Student: Which surface of the target, a bacterial phosphoribosyltransferase domain-containing protein, does this nanobody cover?

Target: MGLLDLLFPKKCLECGQTGKYICGNCLKKVPPGGWINKETYSCFKYGGVIRKAIIALKYKYSAEIAGELAEICVKNLISNHFISGYRALVPIPLHWYRQNFRGFNQAEIIGEKIAKKMGWRFIPELLIKTKSTKSQVELKGPDRRKNLSGVFSLNPGILVSKYPSIILFDDVYTTGSTLSEAAKVLRRAGVKNVWGLTIAR

Starting nanobody: QVQLQESGGGLVQAGGSLRLSCAASGSTSNILMMGWYRQAPGKQRELVAVILNDVLWYADSVKGRFTISRDNAKNTVYLQMDSLRPEDTAVYYCNARAQDPDGTQYWGQGTQVTVSS

The predicted pose of the binder on its target:
Amino acid sequence: MGLLDLLFPKKCLECGQTGKYICGNCLKKVPPGGWINKETYSCFKYGGVIRKAIIALKYKYSAEIAGELAEICVKNLISNHFISGYRALVPIPLHWYRQNFRGFNQAEIIGEKIAKKMGWRFIPELLIKTKSTKSQVELKGPDRRKNLSGVFSLNPGILVSKYPSIILFDDVYTTGSTLSEAAKVLRRAGVKNVWGLTIAR
Amino acid sequence: QVQLQESGGGLVQAGGSLRLSCAASGSTSNILMMGWYRQAPGKQRELVAVILNDVLWYADSVKGRFTISRDNAKNTVYLQMDSLRPEDTAVYYCNARAQDPDGTQYWGQGTQVTVSS
């Protein structure tokens, strides 16, 4: 227990119990996320204390909340037999509009901690946003599919062939468009195994 | 190659304690994860506890009663089993997973734990 814990004790984001931001009792109330499809897994349903923790990170950087999210994600992976060998974790780059408001990438912060715990390689720089100024995706009907076509590219300074198995990581799965587009980029580059992982769905 | 040797099983009354040990030998530098599985008669093998870097994980049926720990100097993992119940009766297997791309698994031969009422 550090000095900051004496002055500013951690309280559960749902019930207020002292000790953790995500207490065990509140976590048990969150339904599991499960496999969304053959290639994408989500640890939890988006709700309860999980939703509150993700929202809290959207407004303010917290290494402690990110650490707790990473730990419960890893425990969920163990529970569900997603404990396999060497992989590389690649966080989804933050959408440009969210980068302007936060100054940090939740997927990167949480993903780094997951990778450390799992013994995976962490490569936040592999997938980058294309600098195309053609927000043309918005011009064809702003709610249309293919809004993310061409949004991602690979960092030319990284030899992607060194990583035959990649986990794409994002904090929340919504429509899956971001993960799908990122996965296409990796597969076109020859990555044999591409999986998606999110905290919540 | 990695060899795993379990010890510490036996017969104990309900409410009692046992400490299982799993010594790893051979090419252990590439071991990512170690843990314990158990298999009761007529049931499938189930994961009991895992130590994976700084993460300790326990099945719900043993949380608060079992403690996994590791001695890196001896390449040994322990399972302290307290408040044992007849339902904990099983063969307990040590498992290790390598950090190679396939996640190669290594298994011990198992040690019997019998909890009498």

Tutor: Numbering each chain sequentially, it covers two helical stretches of the target, around V74 to S79 and K116 to M118, and the neighboring loops. Structures and changes in binding all come from predictions, with nothing measured experimentally. Each design is compared with the reference, the best so far, initially the starting nanobody.

Student: What happens with M33V and V55A together?

Tutor: The pair is computed to be strongly unfavorable. In the reference, M33 in CDR1 rests on target I83, and V55 in CDR2 sits against target V74, K75 and K117. Afterward, no reliable binding pose is predicted. Both side chains shrink, which may remove nonpolar contact, but neither can be blamed alone.

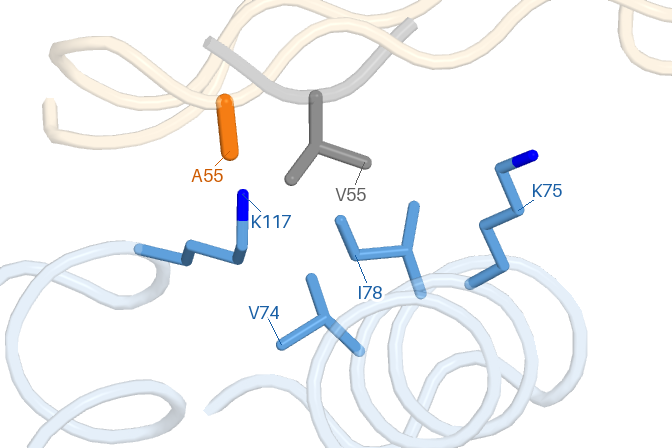
V55A beside target V74, K75, I78 and K117, with the old side chain gray, the new one orange and target residues blue. These views use one predicted model apiece and draw its polar contacts as dashes; the text counts only contacts that most of the models share.

Student: And R97V, in CDR3?

Tutor: That is also computed to be strongly unfavorable. R97 lies against target I83 and hydrogen-bonds to its backbone. Valine is short and has no side-chain donor, and the model no longer settles on a pose, so this reference may depend on arginine's contacts.

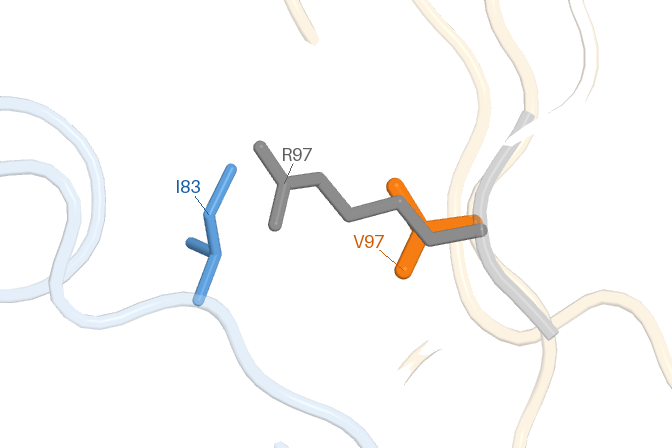
R97V beside target I83.

Student: How about N53L with D100G?

Tutor: Together they are computed to be highly unfavorable. N53 in CDR2 hydrogen-bonds to the backbone of target K116 and K117, while D100 in CDR3 only grazes target G85 and Y86. The mutant's placement is uncertain. Leucine's side chain cannot form hydrogen bonds, and glycine may loosen the loop; either could be responsible.

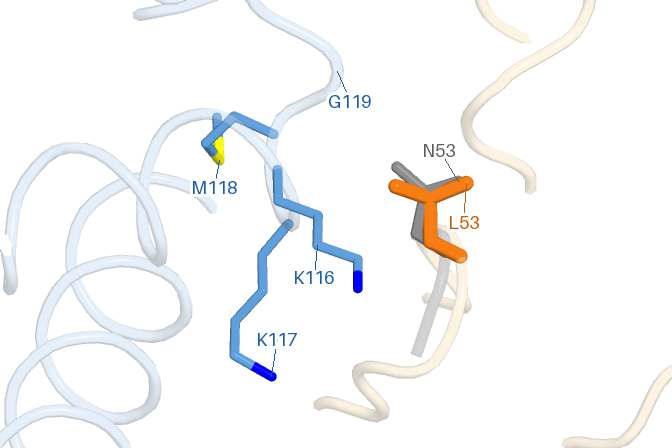
N53L beside target K116, K117, M118 and G119.

Student: What does V55I do?

Tutor: It is computed to be very unfavorable. Isoleucine adds just one carbon, yet valine's fit against target V74, K75 and K117 gives way to no dependable pose. I infer that this space has little room to spare.

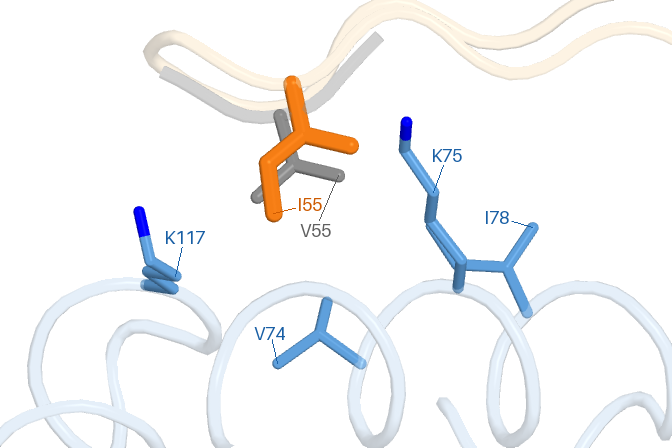
V55I beside target V74, K75, I78 and K117.

Student: What about D100V with P101N?

Tutor: The combination is computed to be roughly neutral, so the reference stays. Both CDR3 residues originally brush target G85 and Y86, and neither replacement keeps a steady contact. Elsewhere, binder L52 gains contact with target I78, and binder Q99 forms a backbone hydrogen bond with target Y86, perhaps offsetting the small losses.

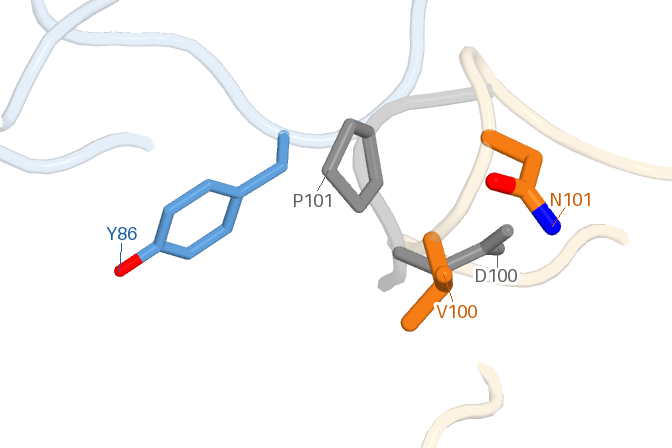
D100V and P101N near target Y86.

Student: And P101Y alone?

Tutor: This mutation is computed to be favorable, and the design becomes the reference. Where proline hardly reached the target, tyrosine lies against target Y86 and P164. Its broad ring suits aromatic and proline surfaces, which plausibly outweighs binder R97 no longer packing against target I83.

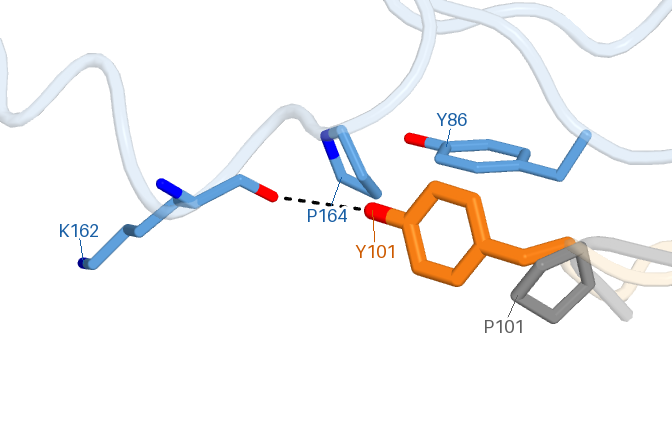
P101Y beside target Y86, K162 and P164.

Student: With Y101 in place, what does D100I do?

Tutor: The change is computed to be strongly unfavorable. In this reference, D100 makes a backbone-to-backbone hydrogen bond with target Y86. Isoleucine holds no steady contact, and binder Y101 also leaves Y86, although binder L52 picks up target I78. Since the lost bond uses the backbone, the side chain probably acts through loop shape. Valine was tolerated here earlier, but in a loop without Y101.

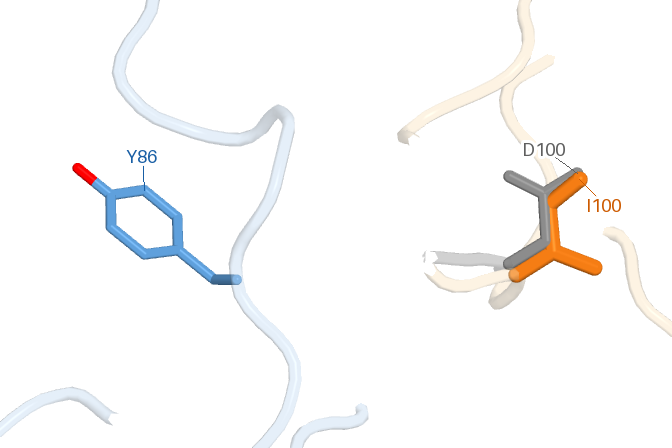
D100I near target Y86.

Student: How do V50I and L56M fare?

Tutor: This CDR2 pair is computed to be markedly unfavorable. Position 50 still meets target I78, and position 56 still skims target K75. However, binder N53 loses its hydrogen bond to the backbone of target K116. A shift of the loop is possible, but the local contacts explain little, and the two mutations cannot be separated.

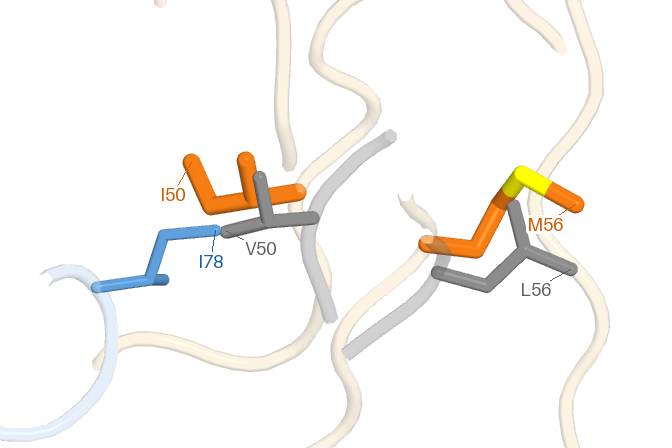
V50I and L56M, with target I78.

Student: What about G103L?

Tutor: It is computed to be strongly unfavorable. G103 in CDR3 only lightly touches target S84 and G85, whereas leucine presses against target I83 and S84. Added contact does not explain the decline. The loop may need glycine's flexibility or small size.

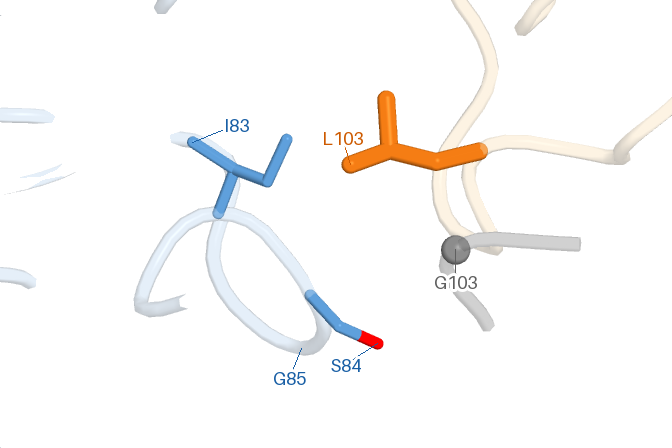
G103L beside target I83, S84 and G85.

Student: And M33W with D102P?

Tutor: The pair is computed to be favorable, and both mutations join the reference. M33 by now rests on target I78, and tryptophan keeps that contact with a larger nonpolar face. In CDR3, D102 grazed target S84; proline grazes S84 and R87. Meanwhile binder Y101 trades target Y86 for R87 and gains a hydrogen bond to target N193. Proline may steady the loop, but this design cannot apportion the credit.

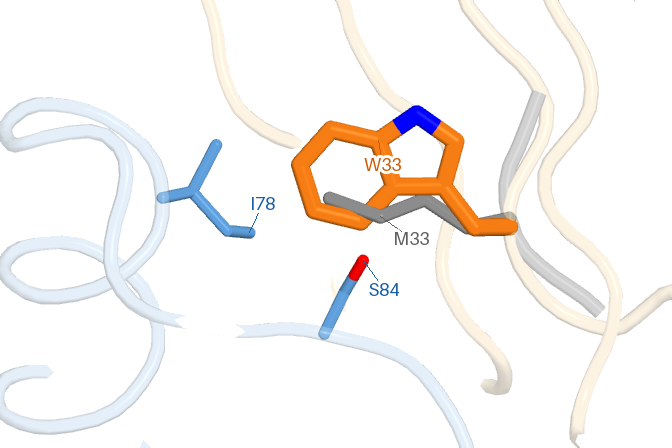
M33W beside target I78 and S84.

Student: What does W33L do from there?

Tutor: Leucine is computed to be unfavorable. It keeps no steady contact, whereas tryptophan reached target I78. Binder Q99 also loses a hydrogen bond to the backbone of target M118, and binder Y101 comes off target R87. Methionine reached I78 too, so length probably matters alongside nonpolar character.

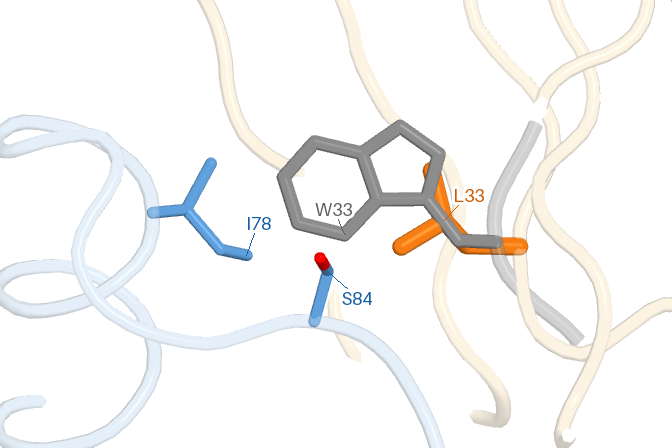
W33L near target I78 and S84.

Student: How does V55F fare?

Tutor: That substitution is computed to be highly unfavorable. Valine nestles among target V74, K75 and K117, but with phenylalanine the model cannot place the nanobody confidently. The ring is likely too bulky.

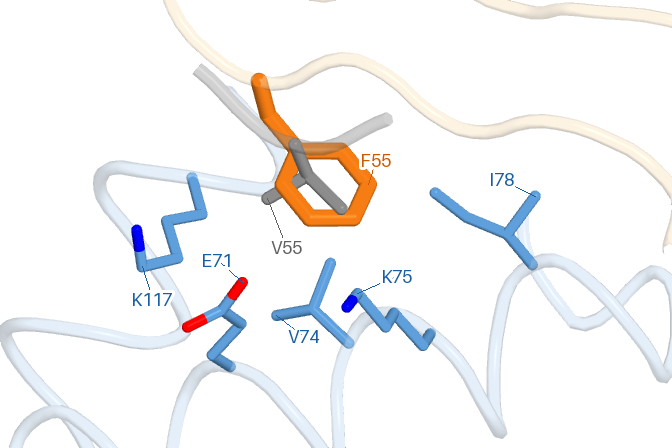
V55F beside target E71, V74, K75, I78 and K117.

Student: And V55Y?

Tutor: Tyrosine, too, is computed to be highly unfavorable. Valine's contacts again give way to an uncertain pose, and the hydroxyl offers no rescue. Isoleucine and both rings fit the idea of a tight space. Alanine may be too small, though it came with another mutation.

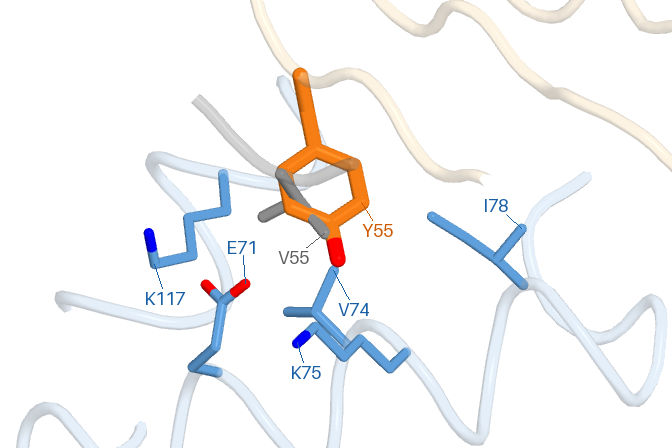
V55Y beside target E71, V74, K75, I78 and K117.

Student: What happens with Y101G?

Tutor: Removing that side chain is computed to be unfavorable. Y101 lies against target R87, P164 and S165 and hydrogen-bonds to target N193, while glycine merely brushes target Y86. Together with the earlier gain over proline, this suggests that the ring supplies useful contact.

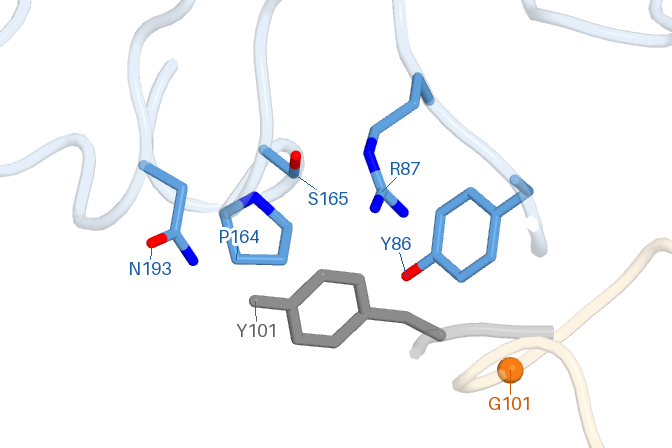
Y101G near target Y86, R87, P164, S165 and N193.

Student: What about R97V on the present reference?

Tutor: Here it is computed to be favorable, and it is carried forward. R97 now only skims target S84, and valine skims S84 and G85. Binder Q99 loses its bond to the M118 backbone, and binder Y101 its bond to N193, so contacts do not explain the gain. Arginine no longer holds target I83, which may be why a mutation so costly at the start is now affordable.

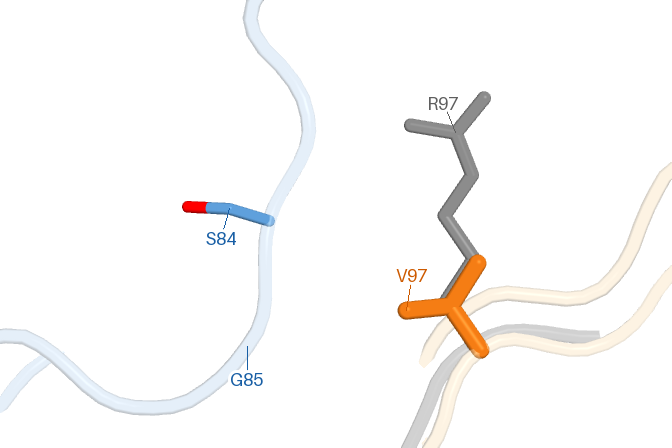
R97V near target S84 and G85.

Student: Which design is best overall?

Tutor: That last one, carrying M33W, R97V, P101Y and D102P. It is computed to be far more favorable than the start, with a confidently predicted interface.

Final nanobody: QVQLQESGGGLVQAGGSLRLSCAASGSTSNILWMGWYRQAPGKQRELVAVILNDVLWYADSVKGRFTISRDNAKNTVYLQMDSLRPEDTAVYYCNAVAQDYPGTQYWGQGTQVTVSS

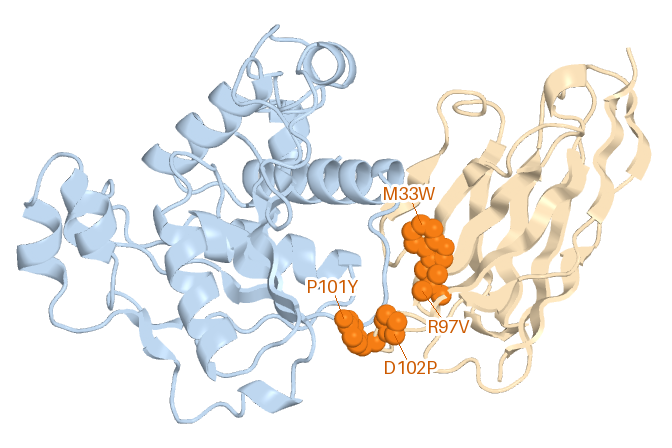
The final complex, with the target pale blue, the binder pale orange and side chains that differ from the start as orange spheres.

Student: So what does this target want from a binder?

Tutor: The predictions favor nonpolar cover for target I78, supplied by binder W33, V50 and W57, with W57 also touching target K75 and hydrogen-bonding to S79. They favor compact valine at binder 55, against target V74, K75 and K117. Nearby, binder L52 covers target M118, N53 bonds to the backbone of K116 and K117, and D54 forms a salt bridge with K117. L52, D54 and W57 are never mutated, so their importance is inferred from contacts.

In CDR3, the predictions favor tyrosine at 101 against target R87, P164 and S165, in a loop that lets binder Q99 and D100 bond to the backbone of target G119 and Y86, respectively. They argue against enlarging binder V55, shortening W33 to leucine, stripping Y101's ring, or placing isoleucine at 100 or leucine at 103. Valine at 97 is favored only in the later setting, where arginine has already lost its hold on the target.